# Minibinder swaps against a bacterial HEPN AbiU2-like domain-containing protein

The binder covered a largely helical surface of the target, a bacterial HEPN AbiU2-like domain-containing protein. This surface combined phenylalanines, leucines and a tryptophan with charged side chains. The starting design, a 68-residue minibinder with three helices, met it mainly through the first and third.

Target sequence: MWHQTLKKFDIAEQQLLHAIDLFCSGERIISAITLAGAAEEILGMLVARTGQTNSLGSEVRDHCELFEAFFGRAGDPKTFRDLENKARNELKHLSAGNNVEIDLEQEAVSLIERAINNFKILRPESNSAFLAFDDYAAAWWRNRTNQFNGTTD

Starting binder sequence: MDKEKLFIRFIQFIVHLAQKGDYEDVDDVLEAFEEQEKEKNEEIPPEFLEELEKAVDAWLEKREKKEQ

Structure prediction before any mutation:
Amino acid sequence: MWHQTLKKFDIAEQQLLHAIDLFCSGERIISAITLAGAAEEILGMLVARTGQTNSLGSEVRDHCELFEAFFGRAGDPKTFRDLENKARNELKHLSAGNNVEIDLEQEAVSLIERAINNFKILRPESNSAFLAFDDYAAAWWRNRTNQFNGTTD
Amino acid sequence: MDKEKLFIRFIQFIVHLAQKGDYEDVDDVLEAFEEQEKEKNEEIPPEFLEELEKAVDAWLEKREKKEQ
Repeated sequence: MWHQTLKKFDIAEQQLLHAIDLFCSGERIISAITLAGAAEEILGMLVARTGQTNSLGSEVRDHCELFEAFFGRAGDPKTFRDLENKARNELKHLSAGNNVEIDLEQEAVSLIERAINNFKILRPESNSAFLAFDDYAAAWWRNRTNQFNGTTD
Repeated sequence: MDKEKLFIRFIQFIVHLAQKGDYEDVDDVLEAFEEQEKEKNEEIPPEFLEELEKAVDAWLEKREKKEQ
């Protein structure tokens, strides 16, 4: 019987790099979401263990602060965590009824971005796979933005 | 539309569309949000956008101090 001792960071790195590869290939986006979600969770936990705020925690805090700037009263973290849970609930609604409408690419991009943010907190050095994802994602967001503004070209 | 509900829709917008960083200007983010709402046949009161811009600017100023 052959056991291996694996660092959780190395597991999450492998999952994240694979998710990026799957996303950038344009196929198997549901698998990319699964891998990115696992990596994001592991890396977020590792960040928290260092006493630092992970990417999701920073987003919730930022939303609460923006709410306070806008309304003049403290934002409720539960409201903004519920927004995050709403997105995950839409993914889970794949089990409700026979059909769902979900933006799989946007979910994949969001999870990969959060995972990369957590990764960079733990290891700030540049990674060529993240640069490739950034290029692909930038083009993807530009195309999405053009859809909102109309494309008469 | 309830002012708080419209704010929540803006937060959902930046989570799903604008968090990428190709938007280097607050005005560009707000313009994209306004275009999304127009596609849904919603009009955003100009005063809401003005207040939102001020809030985003104040929030960015806070982040800058925290990074020091």

All structures and outcomes were computed, and no affinity was measured. Each mutant carried swaps in the binder and was compared with the best design so far, initially the starting design.

## 1. K3E, F48M and K66R

The K3E, F48M and K66R mutant was predicted to bind more weakly. Binder positions 3 and 48 largely withdrew from the target's Phe70 and Phe71. At the end of helix 3, the new Arg66 kept a salt bridge to target Glu65 and added one to Asp62. The lost nonpolar contact may have outweighed that gain, and the swaps were dropped.

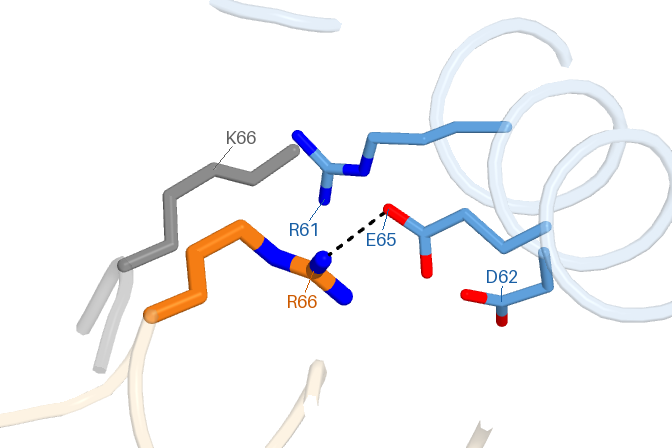
K66R beside target Arg61, Asp62 and Glu65, with the old side chain gray, the new one orange and target residues blue. In every panel, a dashed line is a polar contact in that particular model; the text follows the consensus of the predictions, so the two can differ.

## 2. F10I and L52K

With F10I and L52K, predicted binding was reduced. Position 10 made only marginal contact either way. In helix 3, Lys52 still lay against target Phe70 and hydrogen-bonded to its backbone, but the binder shifted, and its Lys3 left target Phe70 and Phe71. A charge may suit this aromatic patch less than leucine did. Neither swap was kept.

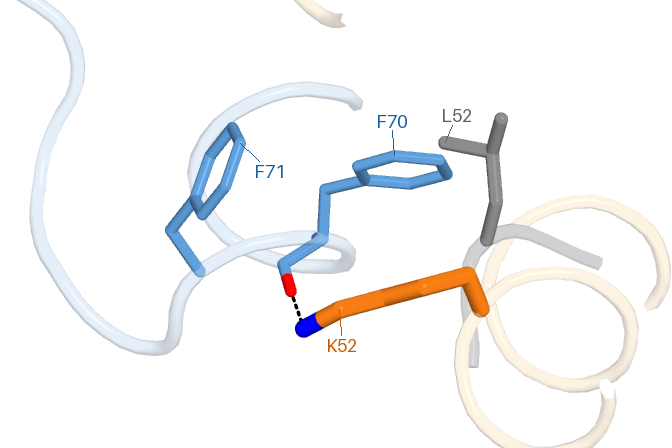
L52K with target Phe70 and Phe71.

## 3. K3W and F7N

Together, K3W and F7N were predicted to diminish binding. In helix 1, Phe7 had nestled among the target's Leu66, Phe67, Phe70, Phe71 and Phe80, whereas the small, polar asparagine reached only Phe67 and Phe71. Binder Trp3 found no stable partner, and the binder moved. Poorer filling of the hydrophobic cluster was a plausible cause, and the pair was discarded.

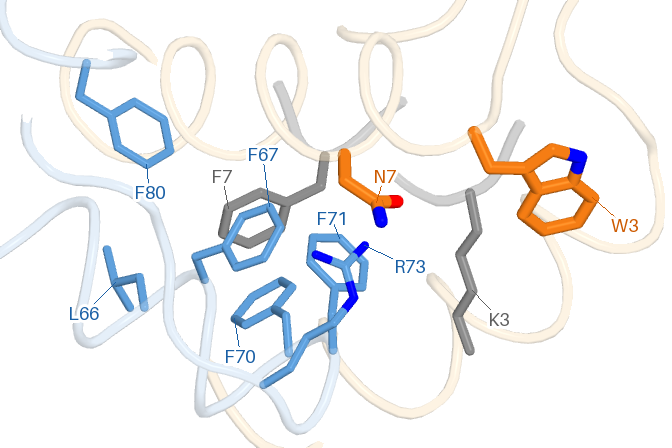
F7N and K3W near target Leu66, Phe67, Phe70, Phe71, Arg73 and Phe80.

## 4. I11V

I11V left predicted binding essentially unchanged. Valine preserved the isoleucine's contacts with target His63, Phe80 and Leu83, suggesting that a shorter β-branched side chain sufficed here. Ile11 was retained.

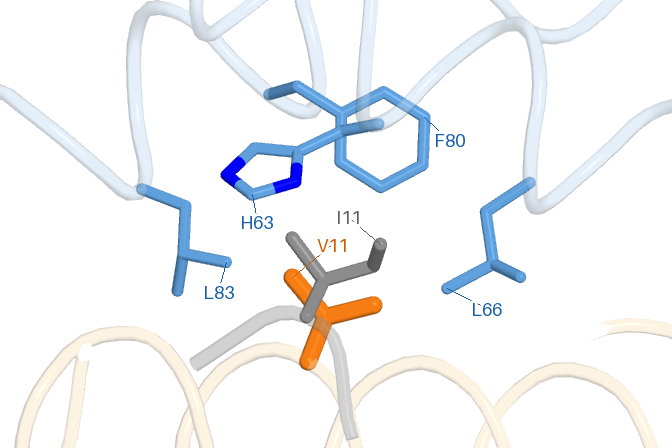
I11V with target His63, Leu66, Phe80 and Leu83.

## 5. W59F

The W59F mutant was predicted to bind more tightly. In helix 3, phenylalanine rested against target Asp62, Glu65 and Leu66 as tryptophan had, but gave up a hydrogen bond to the Asp62 backbone. Elsewhere, binder Gln19 gained contact with target Trp141. The smaller ring may have fitted more comfortably, although the contacts offered no clear explanation. This became the best design so far.

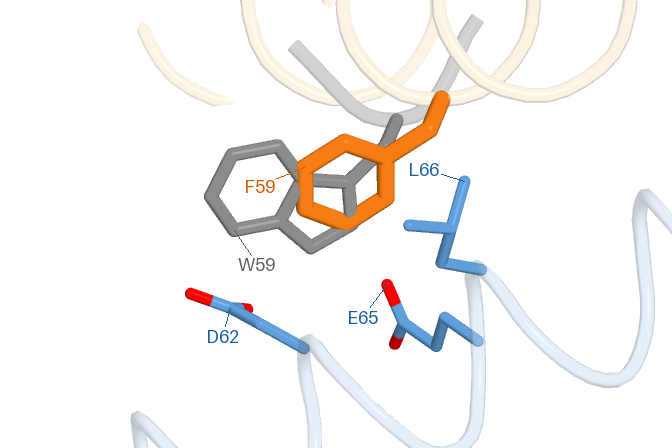
W59F beside target Asp62, Glu65 and Leu66.

## 6. Q19K

Predicted binding was about the same after Q19K, in the loop following helix 1. Lysine stayed against target Trp141, formed salt bridges with Glu59 and Glu84, and hydrogen-bonded to Ser110. It also approached the target's positive Arg114, which may have offset those gains. The swap was not adopted.

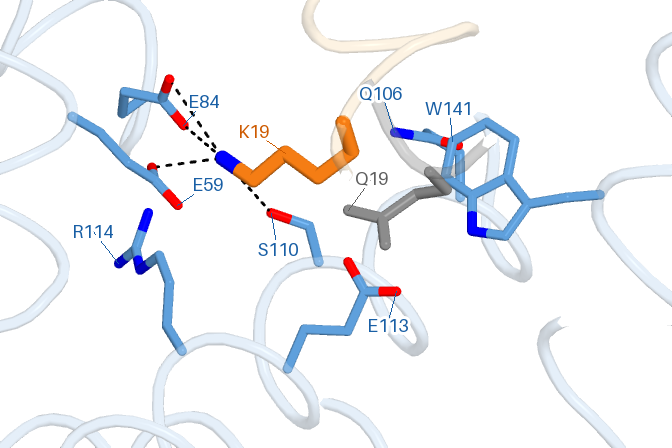
Q19K among target Glu59, Glu84, Ser110, Arg114 and Trp141.

## 7. L17E, K20G and A32M

L17E, K20G and A32M were jointly predicted to boost binding. The original residues had made little or no contact in the best design so far. Now binder Glu17 formed a salt bridge with target Arg144, Met32 in helix 2 reached target Thr145 and Phe148, and Gly20 grazed target Trp141. Charge pairing and added nonpolar contact could both have helped, but no swap was tested alone. All three were carried forward.

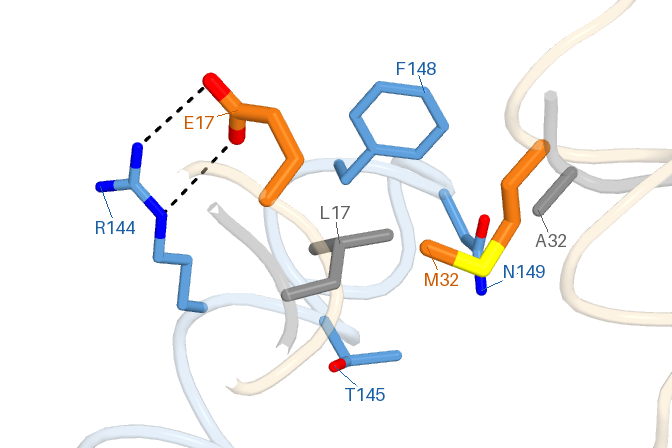
L17E and A32M with target Arg144, Thr145, Phe148 and Asn149.

## 8. E4K and F7W

With E4K and F7W, predicted binding was far weaker. The binder could not be placed reliably, so its new contacts were unknown. Its Glu4 had lain against target Phe67 and Phe71 and paired with Arg73, which a lysine would be expected to repel. Tryptophan might also have crowded the space occupied by binder Phe7. Both swaps were rejected.

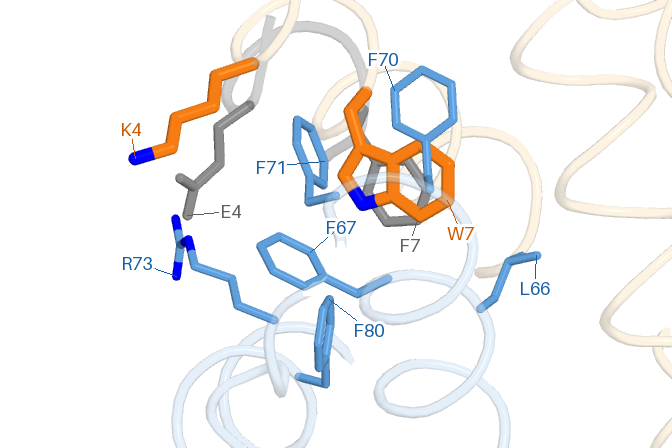
F7W and E4K near target Leu66, Phe67, Phe70, Phe71, Arg73 and Phe80.

## 9. I11L and M32Q

Combining I11L with M32Q reduced predicted binding. Binder Leu11 kept target His63 and Phe80 but lost Leu83, while the more polar Gln32 kept target Phe148 but lost Thr145. Binder Phe7 also parted from target Phe80. Either the altered branching or the added polarity could have loosened the fit, and neither swap was kept.

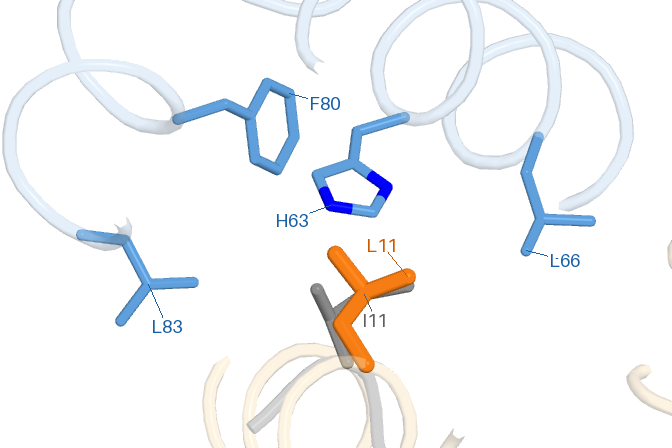
I11L with target His63, Leu66, Phe80 and Leu83.

## 10. I8V

I8V made no appreciable difference to predicted binding. In helix 1, isoleucine had leaned on target Phe80, whereas valine only brushed Thr79 and Leu83. The Phe80 contact from this position therefore seemed dispensable, though Ile8 stayed in the design.

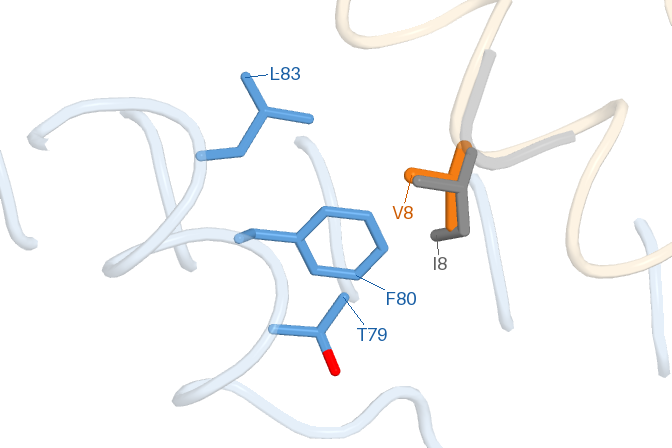
I8V beside target Thr79, Phe80 and Leu83.

## 11. Q12G

The Q12G mutant was predicted to bind about as tightly as the best design so far. Removing the side chain nearly abolished contact with target Leu83. Binder His16 traded its hydrogen bond with target Arg144 for one to the Leu83 backbone, and Glu17 lost its salt bridge. These changes were apparently minor or compensating, and the swap was set aside.

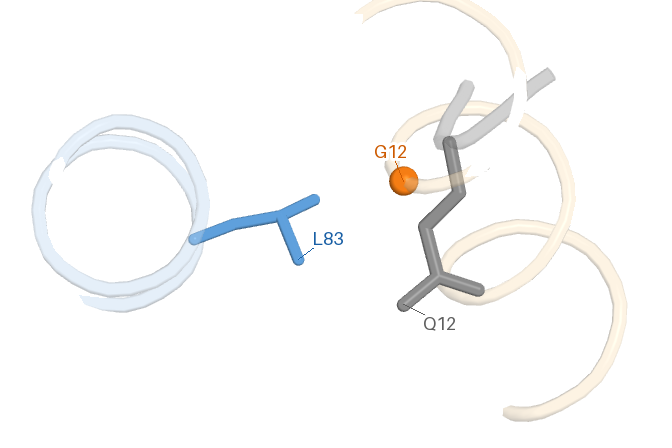
Q12G next to target Leu83.

## 12. Q12A

Predicted binding was likewise unchanged by Q12A. Alanine's methyl group maintained contact with target Leu83, while binder His16 and Glu17 again released target Arg144, with His16 finding other partners. As with glycine, the result suggested that the glutamine side chain contributed little. Gln12 remained.

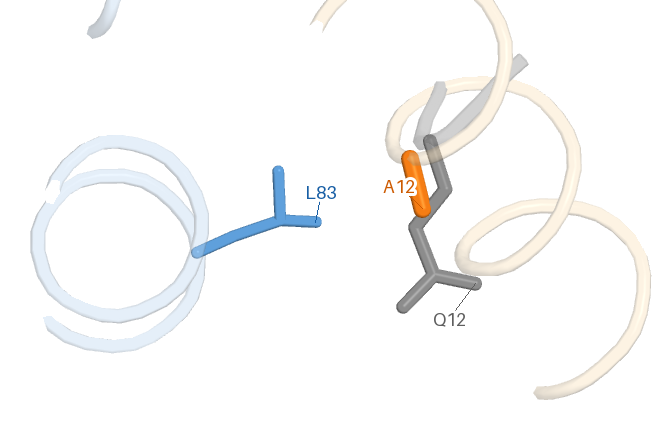
Q12A next to target Leu83.

## 13. I11F and F48H

The I11F and F48H mutant was predicted to bind more weakly. Binder Phe11 still met target His63, Phe80 and Leu83, but its neighbors Ile8 and Gln12 lost their contacts with Phe80 and Leu83, perhaps displaced by the ring. In helix 3, the more polar His48 only skimmed target Phe70. Either change could have been responsible, and both were dropped.

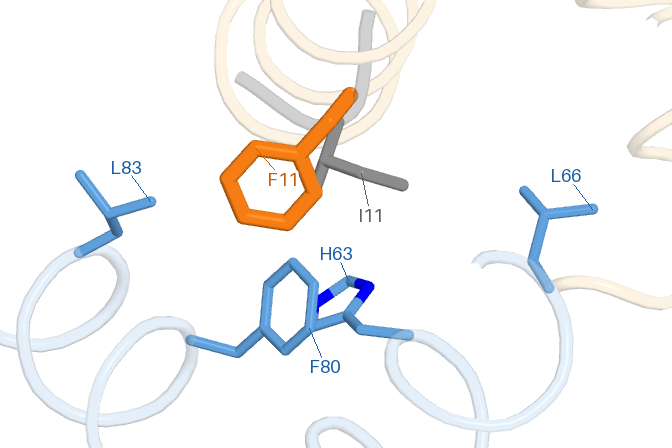
I11F with target His63, Leu66, Phe80 and Leu83.

## 14. Q19H

Q19H had little effect on predicted binding. Histidine remained against target Trp141 and added a hydrogen bond to Glu113. Such bonds in a loop may merely replace interactions with water. The swap was not carried forward.

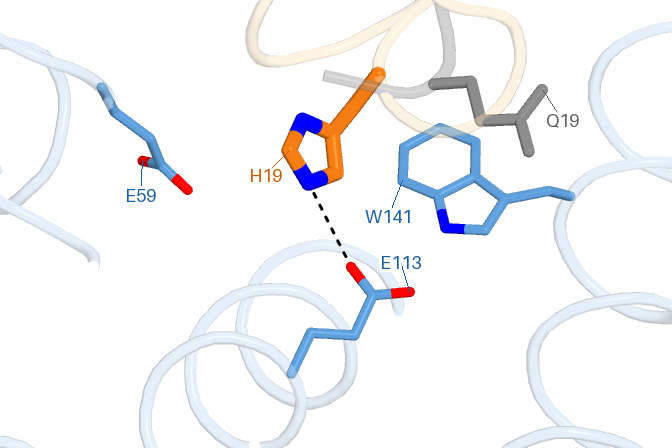
Q19H near target Glu59, Glu113 and Trp141.

## 15. Q19K and K66R

When Q19K was paired with K66R, predicted binding was improved. Binder Lys19 simply preserved the contact with target Trp141. Binder Arg66 bridged to target Asp62 as well as Glu65, and lay against Arg61 despite their shared charge. Arginine's broad guanidinium group plausibly suited these acids. However, Q19K had been neutral only in an earlier design, and K66R was never tested alone, so credit remained shared. This mutant became the best design so far.

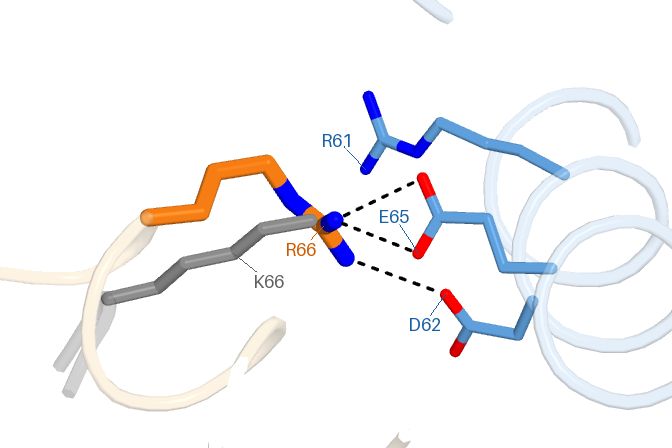
K66R beside target Arg61, Asp62 and Glu65.

## 16. F7K, I8E and A55I

F7K, I8E and A55I were predicted to diminish binding sharply, and no trustworthy binding arrangement emerged. The first two placed charges where hydrophobic side chains had met target Phe80 and its surroundings. The third added bulk where alanine had fitted against target Ala69 and Phe70. Charge burial or crowding could explain the loss, and the mutant was discarded.

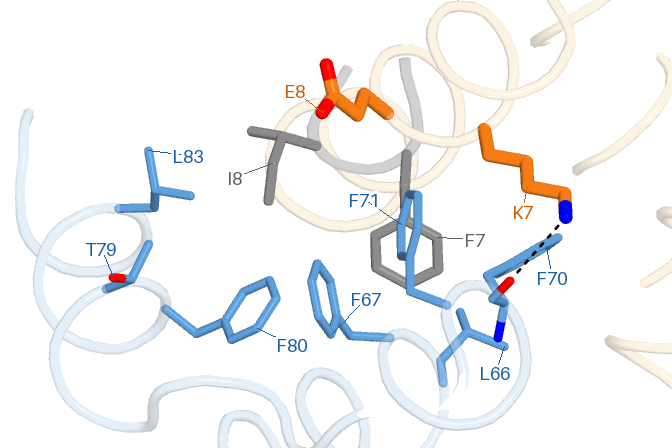
F7K and I8E near target Leu66, Phe67, Phe70, Phe71, Thr79, Phe80 and Leu83.

## 17. F7A

F7A alone made predicted binding much weaker. Alanine still touched target Phe70 and Phe71 but lost Leu66, Phe67 and Phe80. Binder Ile8 and Ile11 picked up contacts in that cluster, apparently without replacing the ring. This single swap pointed to Phe7 as an anchor, and it was not kept.

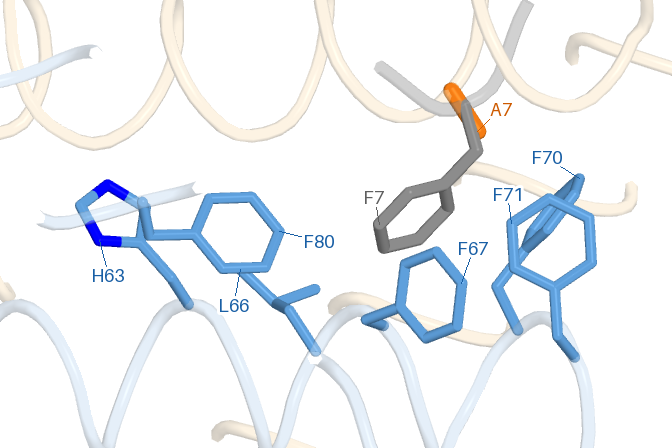
F7A among target His63, Leu66, Phe67, Phe70, Phe71 and Phe80.

## The final design

The best design overall was mutant 15, which carried L17E, Q19K, K20G, A32M, W59F and K66R. It was predicted to bind far more tightly than the starting design, with a confidently modelled interface.

Final binder sequence: MDKEKLFIRFIQFIVHEAKGGDYEDVDDVLEMFEEQEKEKNEEIPPEFLEELEKAVDAFLEKREKREQ

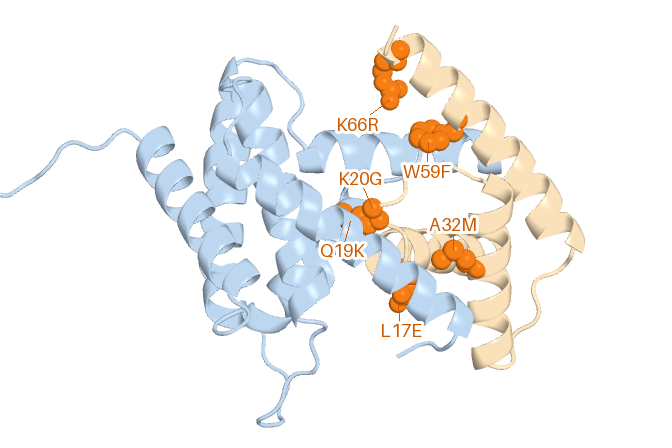
The final complex, with the target pale blue, the binder pale orange and side chains that differ from the start as orange spheres.

## What the predictions favored

Above all, the predictions favored phenylalanine at binder position 7, amid target Leu66, Phe67, Phe70, Phe71 and Phe80. Every mutant that replaced it lost ground, although only alanine was tested alone. Isoleucine or valine suited binder position 11, while phenylalanine outperformed tryptophan at 59. Swaps confined to binder positions 8, 12 or 19 mattered little.

Around this core, the favored design placed binder Glu17 by target Arg144, Met32 against target Thr145 and Phe148, and Arg66 by target Asp62 and Glu65, all gained in combination with other swaps. It retained binder Glu4 beside target Arg73, and Lys3, Phe48, Leu52 and Ala55 around target Phe70.

The predictions argued most clearly against shrinking binder Phe7. Less certainly, because the swaps were combined, they disfavored new charged or polar groups against the target's phenylalanines, charge reversal at binder position 4, and leucine or phenylalanine at 11.